User: The target is methylmalonyl-CoA mutase from unclassified Candidatus Rokubacteria, possibly a single domain of it.

Target sequence: MGTQVAARRIRVLLVKTGLDGHDRGVLVVAKALSHAGMEVIYGGLHLRPGQIAKVAAEESVDVVGLSSLSDNHRALVPRIMEELKKVGLDDVMVLLGGFIQDEDVPVMKAAGVAEVFGVGTRLEDIAKYIRTHVRPA

Starting nanobody, numbered sequentially along the chain: EVQLQASGGGLVQAGGSLRLSCAASRSIAGVVYMGWYRQAPGKQRELVASIFRTGKTAYPDSVKGRFAISRDNAENTVYLQMNSLKPEDTAVYYCNTVTEDGRDFWGQGTQVTVSS

Modelled complex:
């Protein structure tokens, strides 16, 4: 007899990427996702792409959320995707948030990002996206 | 520093082909991303082809099946093969690279003009 309550919680690794000093947004997202019933692992500051992949594997996450405001995401995101592949996490959902120029959105998606959330995205929309798109089956 | 030299543009009849080249001043083996972009007068610059260090490529629907990006690490050059050209493809085409350390480099652009 299965119950809906027994379903595993979605596990999300949130990381502030790069070298900027803005960490406020990622902590607000972490709180919102926790209130939405997800297990949130906050990866901290200054994680390198290989460290992000290691934590994602060790914590068996369903989602890696990247928060970037001023980093060059064109370099950082592909590096993270490469490291995730090396540890066998090809199918982990990767989300990118922050200030992302319009012309970069298709580049990020081509690199493997499932969705890009710009500045001003409602927190419940992020949670809803995760619930509806995390690996079905 | 990476300097990029784009070439191969020109005037071509609709339905024709062109091959654009983007020669880099140093090895591109460690470059994590290379892309071709285009900008027509009065329009925003748009992506037309991407290639990642892994070899994965991507294209917007407007050029998919007609354009092909490739790289030759031995010659430090990225190519854009453009087939079945349309007047709507008329633009200045720019190549772009991003190095592993996050530095972003752009070529000067090459004009492509497709006449009907």
């Amino acid at each position: 007899m299965g119950t809906q309550v027994a379903a595993r919680r979605i596990r999300v690794l949130l990381v502030k990427t790069g070298l900027d000093g803005h960490d406020r947004g990622v902590l607000v997202v972490a709180k919102a996702l926790s209130h939405a019933g997800m297990e949130v692992i906050y990866g901290g500051l200054h994680l390198r792409p290989g460290q992000i992949a290691k934590v994602a594997a060790e914590e068996s996450v369903d989602v890696v959320g990247l928060s970037s405001l001023s980093d060059n995401h064109r370099a950082l995101v592909p590096r993270i995707m490469e490291e995730l592949k090396k540890v066998g996490l090809d199918d982990v959902m990767v989300l990118l948030g922050g200030f992302i120029q319009d012309e970069d959105v298709p580049v990020m998606k081509a690199a493997g990002v499932a969705e890009v959330f710009g500045v001003g995205t409602r927190l419940e929309d992020i949670a809803k996206y995760i619930r509806t798109h995390v690996r079905p089956a | 520093e990476v300097q990029l030299q784009a070439s191969g543009g020109g005037l071509v009849q609709a339905g024709g082909s062109l091959r654009l080249s983007c020669a880099a001043s140093r090895s591109i083996a460690g470059v994590v991303y290379m892309g071709w972009y285009r900008q027509a007068p009065g329009k925003q610059r748009e992506l037309v082809a991407s290639i990642f260090r892994t070899g994965k490529t991507a294209y917007p629907d407007s050029v998919k099946g007609r354009f092909a990006i490739s790289r030759d690490n031995a010659e430090n050059t990225v190519y854009l093969q453009m087939n079945s050209l349309k007047p709507e493809d008329t633009a200045v085409y720019y190549c772009n690279t991003v190095t592993e350390d996050g530095r972003d480099f752009w070529g000067q652009g090459t004009q492509v003009t497709v006449s009907s």

Every structure and effect on binding discussed here comes from computation, not experiment.

The first design changes binder tyrosine 33 to tryptophan, phenylalanine 52 to leucine and valine 98 to glutamate. Is it better, worse or a tie?

Reply: Worse, by prediction, so the starting nanobody remains the template for further edits. In it, binder Tyr33 touches target Val107, binder Phe52 covers target Pro78, Val107, Ala110 and Ala111, and binder Val98 meets target Arg74 and Ala75. The variant has no reliable placement. Extra bulk or charge may suit this largely nonpolar patch poorly, but no edit is isolated.

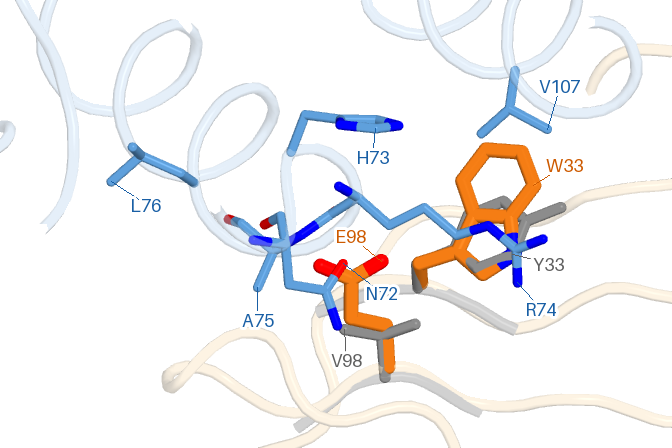
Binder valine 98 to glutamate and tyrosine 33 to tryptophan are overlaid on the template's pose near target Arg74, Ala75 and Val107, with old side chains gray, new ones orange and target residues blue. Here and below, any dashes link polar atoms that lie close in one sampled model; the text goes by what most predictions agree on, which may be fewer bonds.

User: What happens to binding when the binder carries methionine 34 to threonine?

Reply: Predicted binding improves greatly, and Thr34 enters the template. Neither side chain at this CDR1 position keeps a contact with the target, so contacts do not explain the gain. The smaller, branched residue may help seat the neighboring binder Val32 and Tyr33.

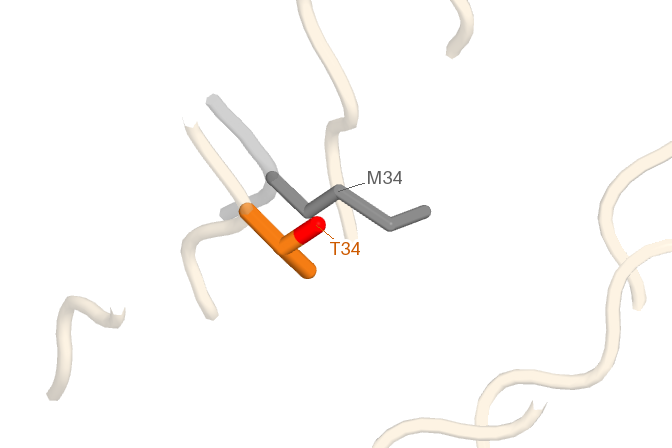
Binder methionine 34 to threonine is shown, with no target residue close enough to draw.

User: Is binding enhanced by alanine 29 to serine, glycine 30 to asparagine and threonine 54 to valine?

Reply: Yes, enhanced in the model, and all three edits carry forward. Binder positions 29 and 30 in CDR1 make no lasting target contact before or after. In CDR2, Val54 rests against target Glu82 as threonine does. Replacing a hydroxyl with a methyl may suit the glutamate's carbon stem, though the credit cannot be divided.

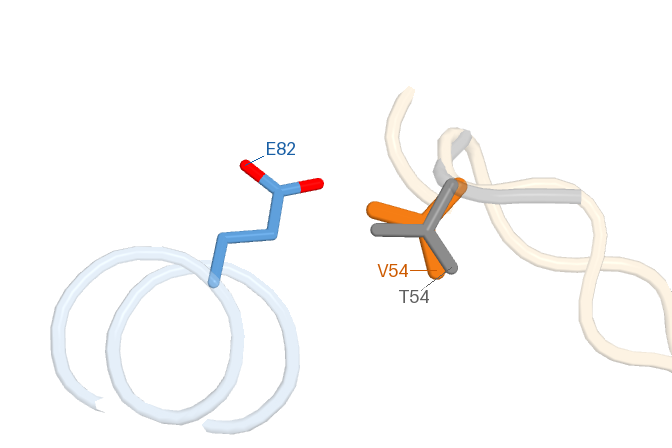
Binder threonine 54 to valine is shown beside target Glu82.

User: How would you tag phenylalanine 52 to leucine, valine 54 to threonine and valine 98 to isoleucine: better, worse or tie?

Reply: Worse, by a large computed margin, so the template stays. There, binder Phe52 meets target Pro78, Ala110 and Ala111, binder Val54 meets target Glu82, and binder Val98 meets target Arg74 and Ala75. The new contacts are uncertain. Isoleucine might crowd the target helix, but it is not tested alone.

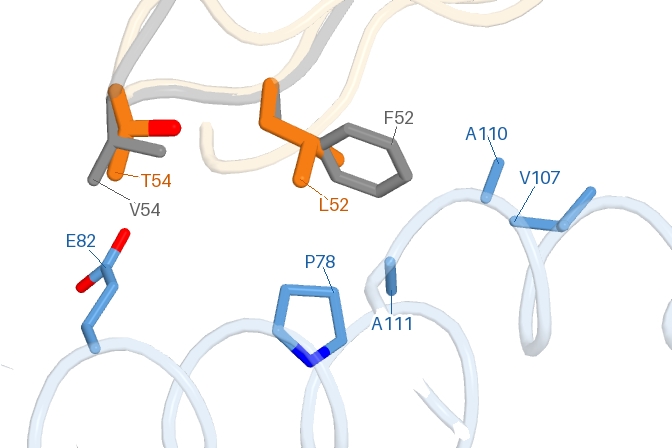
Binder phenylalanine 52 to leucine and valine 54 to threonine are overlaid on the template's pose near target Pro78, Glu82 and Ala111.

User: What happens with phenylalanine 52 to leucine, threonine 99 to aspartate and glycine 102 to threonine?

Reply: Binding is predicted to improve, and this becomes the template. Binder Leu52 keeps target Pro78 and Ala111 but releases Ala110. In CDR3, Asp99 only grazes target Ala75, like the threonine it replaces. Binder Gly102 merely brushes target Asn72 and Ala75, whereas Thr102 has a side chain to lay against target Leu76.

Elsewhere, binder Leu47 trades target Pro106 and Val107 for packing and a backbone hydrogen bond with Glu103. Binder Arg45 loses its salt bridge to that glutamate, and binder Ala58 reaches target Pro106. The gain may reflect this whole rearrangement.

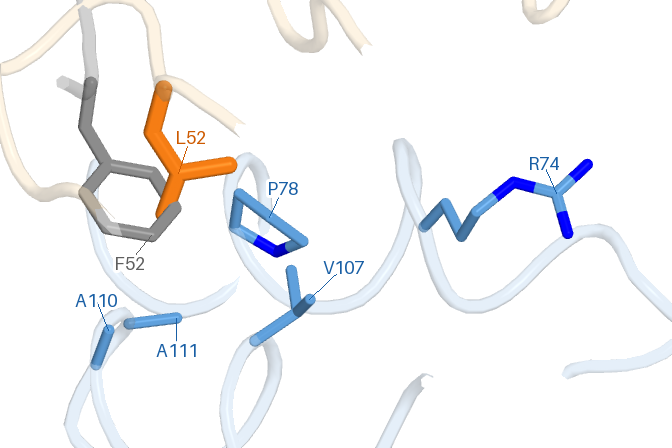
Binder phenylalanine 52 to leucine is shown among target Pro78, Val107, Ala110 and Ala111.

User: Do valine 32 to arginine, tyrosine 33 to glutamate and valine 54 to tyrosine enhance binding?

Reply: No, predicted binding is greatly diminished. In the template, which stays, binder Val32 nestles against target Ala75, Pro78 and Arg79, binder Tyr33 against target Arg74 and Val107, and binder Val54 against target Glu82. The variant cannot be placed reliably. Repulsion between the new arginine and target Arg79 is one possible cause, and loss of the ring at binder position 33 is another.

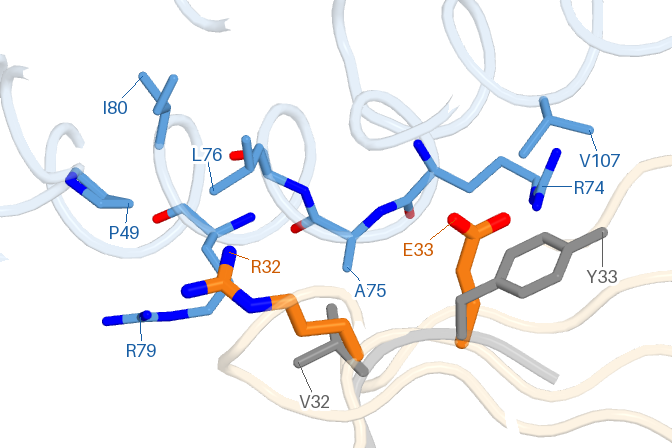
Binder valine 32 to arginine and tyrosine 33 to glutamate are overlaid on the template's pose near target Arg74, Ala75, Arg79 and Val107.

User: Better, worse or tie for tyrosine 33 to valine, valine 54 to isoleucine and glutamate 100 to asparagine?

Reply: Much worse in the prediction, and nothing carries forward. The template's Tyr33 spans target Arg74 and Val107, its Val54 touches target Glu82, and its Glu100 lies along target Arg79 with a backbone hydrogen bond. No dependable arrangement emerges for the variant. Valine may be too short to span the two helices, and asparagine removes a negative charge near an arginine.

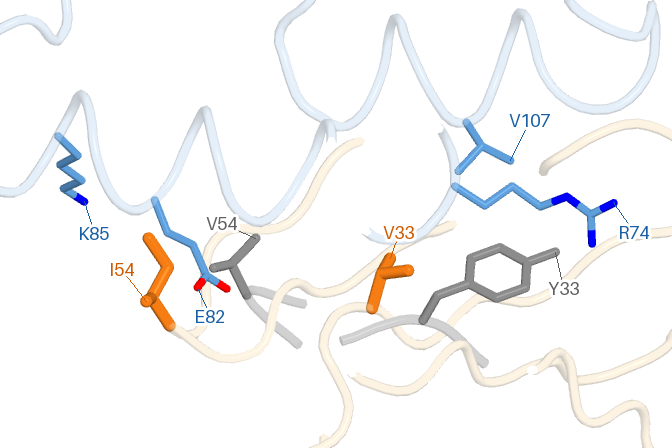
Binder tyrosine 33 to valine and valine 54 to isoleucine are shown with target Arg74, Glu82, Lys85 and Val107.

User: How does binding respond to serine 50 to methionine, leucine 52 to valine and lysine 56 to tryptophan?

Reply: It is expected to deteriorate sharply, leaving the template unchanged. Binder Ser50, Leu52 and Lys56 form a CDR2 surface against target Val107, Pro78 with Ala111, and Ala110, respectively. Enlarging two side chains while shortening the middle one could spoil that fit, although the variant's contacts are unresolved.

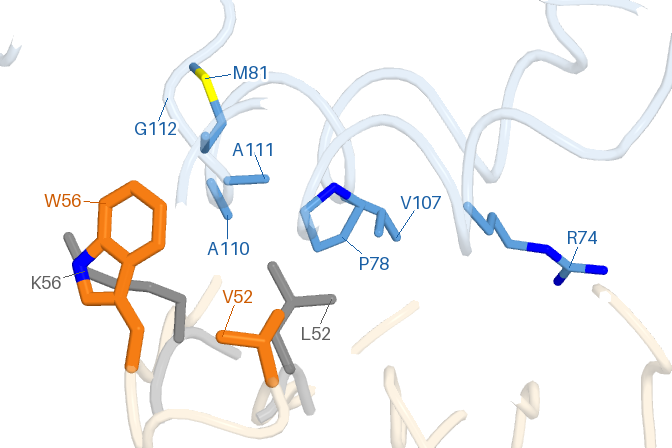
Binder leucine 52 to valine and lysine 56 to tryptophan are shown near target Pro78, Val107, Ala110 and Ala111.

User: Is binding enhanced by tyrosine 33 to arginine, leucine 52 to aspartate and lysine 56 to arginine?

Reply: No, it is strongly diminished in the model, so the template holds. The original binder residues touch target Arg74 and Val107, Pro78 and Ala111, and Ala110, respectively, while their replacements have no trustworthy placement. Binder Asp52 would plausibly bury a charge against nonpolar residues, and binder Arg33 could repel target Arg74.

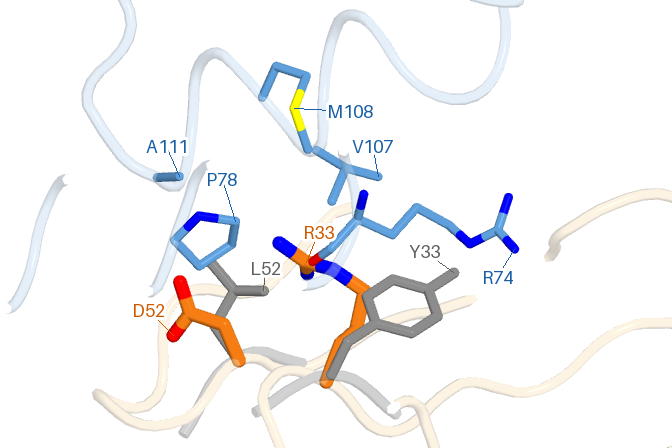
Binder tyrosine 33 to arginine and leucine 52 to aspartate are overlaid on the template's pose near target Arg74, Pro78, Val107 and Ala111.

User: Which tag fits leucine 52 to phenylalanine, aspartate 99 to threonine and glutamate 100 to alanine: better, worse or tie?

Reply: Worse, with a large predicted loss, so the edits are dropped. Binder Phe52 adds target Ala110, binder Thr99 still skims target Ala75, and binder Ala100 keeps both packing and the backbone hydrogen bond with target Arg79.

Binder Arg45 regains its salt bridge to target Glu103, while binder Leu47 loses its hydrogen bond there and returns to target Pro106 and Val107. Binder Val32 and Tyr33 lose target Pro78 and Arg74, respectively, which suggests that CDR1 sits less snugly.

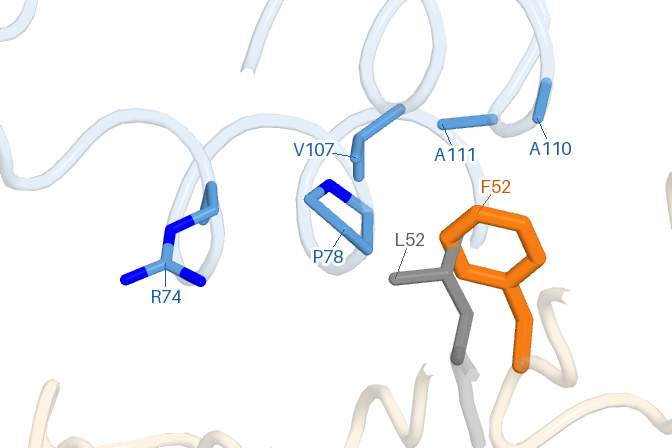
Binder leucine 52 to phenylalanine is shown among target Pro78, Val107, Ala110 and Ala111.

User: What happens with valine 32 to aspartate, valine 54 to arginine and aspartate 99 to phenylalanine?

Reply: Computed binding deteriorates steeply, and the template stays. Its Val32 touches target Ala75, Pro78 and Arg79, its Val54 touches target Glu82, and its Asp99 hardly reaches target Ala75. The new charges look complementary to target Arg79 and Glu82, yet no convincing complex results. Compact nonpolar packing may matter more, or losing binder Asp99 may be responsible.

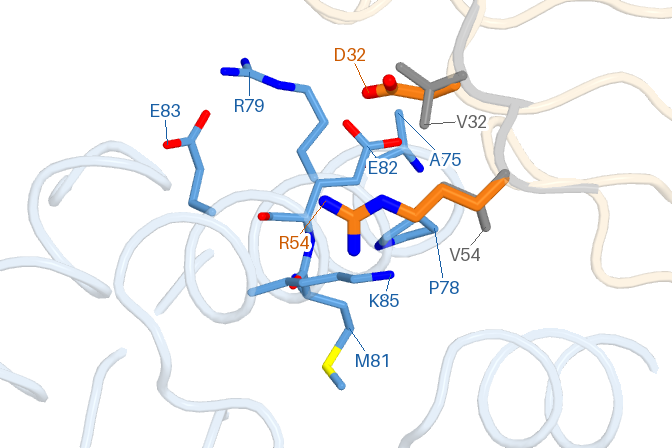
Binder valine 32 to aspartate and valine 54 to arginine are overlaid on the template's pose near target Ala75, Pro78, Arg79 and Glu82.

User: Do arginine 53 to serine, aspartate 99 to asparagine and arginine 103 to glutamine enhance binding?

Reply: No, modelled binding is much diminished, and none is kept. Binder Arg53 forms a salt bridge with target Glu82, despite the like charge of target Arg79 nearby. Binder Asp99 makes only glancing contact, and binder Arg103 none that persists. Serine cannot make that bridge, a plausible cost, but the variant's position on the target is uncertain.

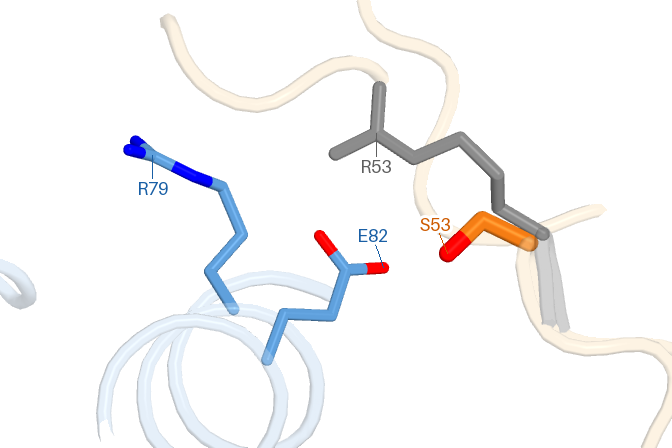
Binder arginine 53 to serine is overlaid on the template's pose beside target Arg79 and Glu82.

User: Is serine 50 to methionine alone better, worse or a tie?

Reply: Far worse, by prediction, so binder Ser50 stays. Methionine keeps serine's contact with target Val107 and adds Ala110. Binder Arg45 recovers its salt bridge to target Glu103, and binder Lys56 hydrogen bonds to the backbone of target Ala110. However, binder Leu47 exchanges its hydrogen bond and packing with target Glu103 for Val107, and binder Ala58 leaves target Pro106. The longer side chain appears to shift the binder into a poorer fit despite the added contacts.

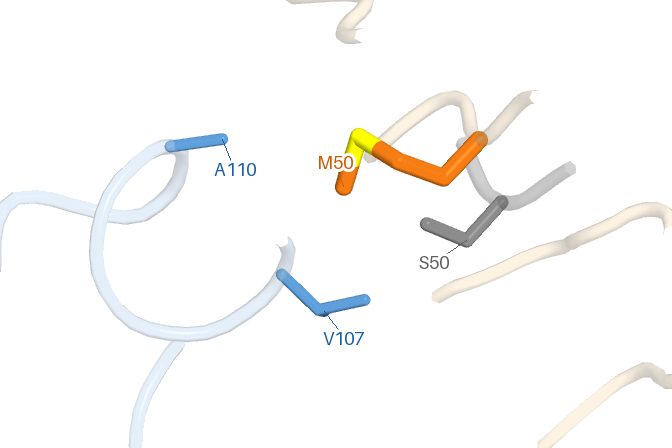
Binder serine 50 to methionine is shown beside target Val107 and Ala110.

User: What do leucine 52 to phenylalanine, valine 54 to threonine and glutamate 100 to aspartate do to binding?

Reply: It is predicted to deteriorate greatly, so the template stands. Binder Phe52 adds target Val107 and Ala110, and binder Thr54 stays against target Glu82. Binder Asp100 forms a salt bridge with target Arg79 in place of packing and a backbone hydrogen bond. Binder Arg45, Leu47, Lys56 and Ala58 change contacts just as they do with Met50, so the same shift may underlie both losses.

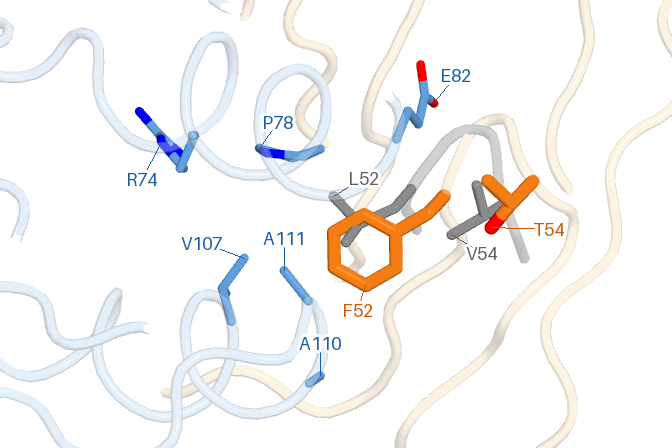
Binder leucine 52 to phenylalanine and valine 54 to threonine are shown with target Pro78, Glu82, Val107 and Ala110.

User: Is binding enhanced by aspartate 99 to isoleucine?

Reply: No, computed binding is greatly diminished, and binder Asp99 stays. Either residue only brushes target Ala75, but with isoleucine, binder Val32 loses target Pro78. Direct contacts explain little here; aspartate may instead support a loop shape that positions nearby residues.

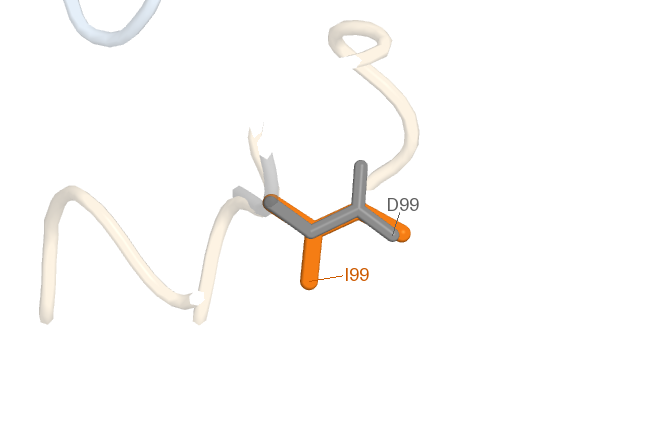
Binder aspartate 99 to isoleucine is shown, with no target residue near enough to draw.

User: Better, worse or tie for threonine 34 to serine, valine 54 to threonine and aspartate 99 to threonine?

Reply: Much worse in the model, so the template is retained. Its Thr34 has no stable target contact, its Val54 leans on target Glu82, and its Asp99 grazes target Ala75. The variant lacks a reliable placement, and these sparse contacts do not explain the loss. Altered loop shape is a possibility.

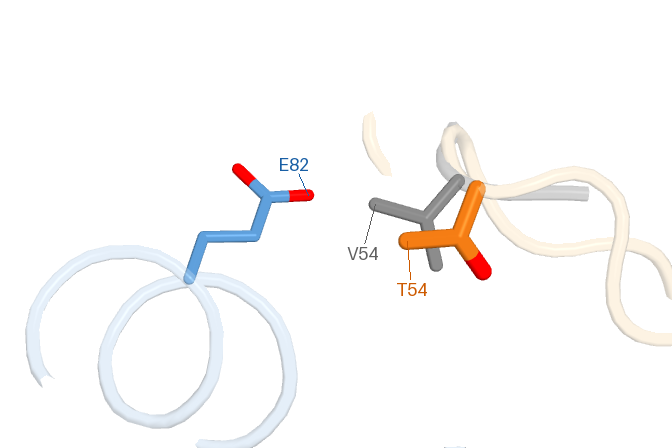
Binder valine 54 to threonine is shown beside target Glu82.

User: Which design is best overall, and what does this target want from a binder?

Reply: The fifth design is best, with a confidently modelled interface and far better predicted binding than the start. It carries Ser29, Asn30, Thr34, Leu52, Val54, Asp99 and Thr102.

Its sequence is: EVQLQASGGGLVQAGGSLRLSCAASRSISNVVYTGWYRQAPGKQRELVASILRVGKTAYPDSVKGRFAISRDNAENTVYLQMNSLKPEDTAVYYCNTVDEDTRDFWGQGTQVTVSS

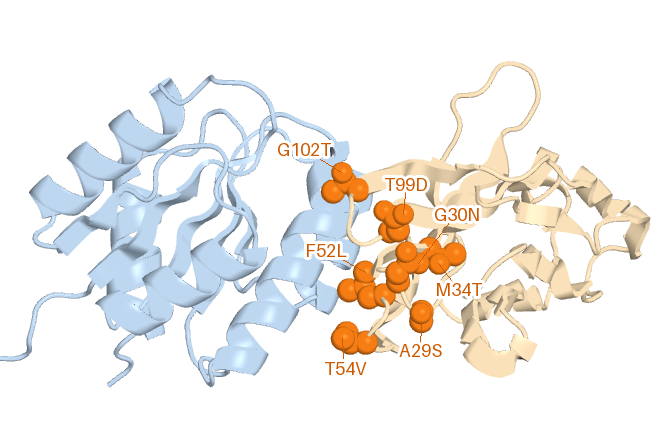
The final complex shows the target in pale blue and the binder in pale orange, with side chains that differ from the start as orange spheres.

The predictions favor compact side chains against the target's helices: binder Val32 on target Ala75, Pro78 and Arg79, binder Leu52 on target Pro78 and Ala111, and binder Val54, Val98 and Thr102 on target Glu82, Ala75 and Leu76, respectively. Binder Tyr33 adds an aromatic span from target Arg74 to Val107. Polar links include binder Arg53's salt bridge to target Glu82 and backbone hydrogen bonds from binder Leu47 and Glu100 to target Glu103 and Arg79.

Most of these preferences are inferred from grouped edits. Single edits support threonine over methionine at binder position 34, small serine over methionine at 50, and aspartate over isoleucine at 99. The predictions argue against extra bulk at 50 and, less directly, against charges at 32, 33 or 52 and changes that cost binder Leu47 its hydrogen bond to target Glu103.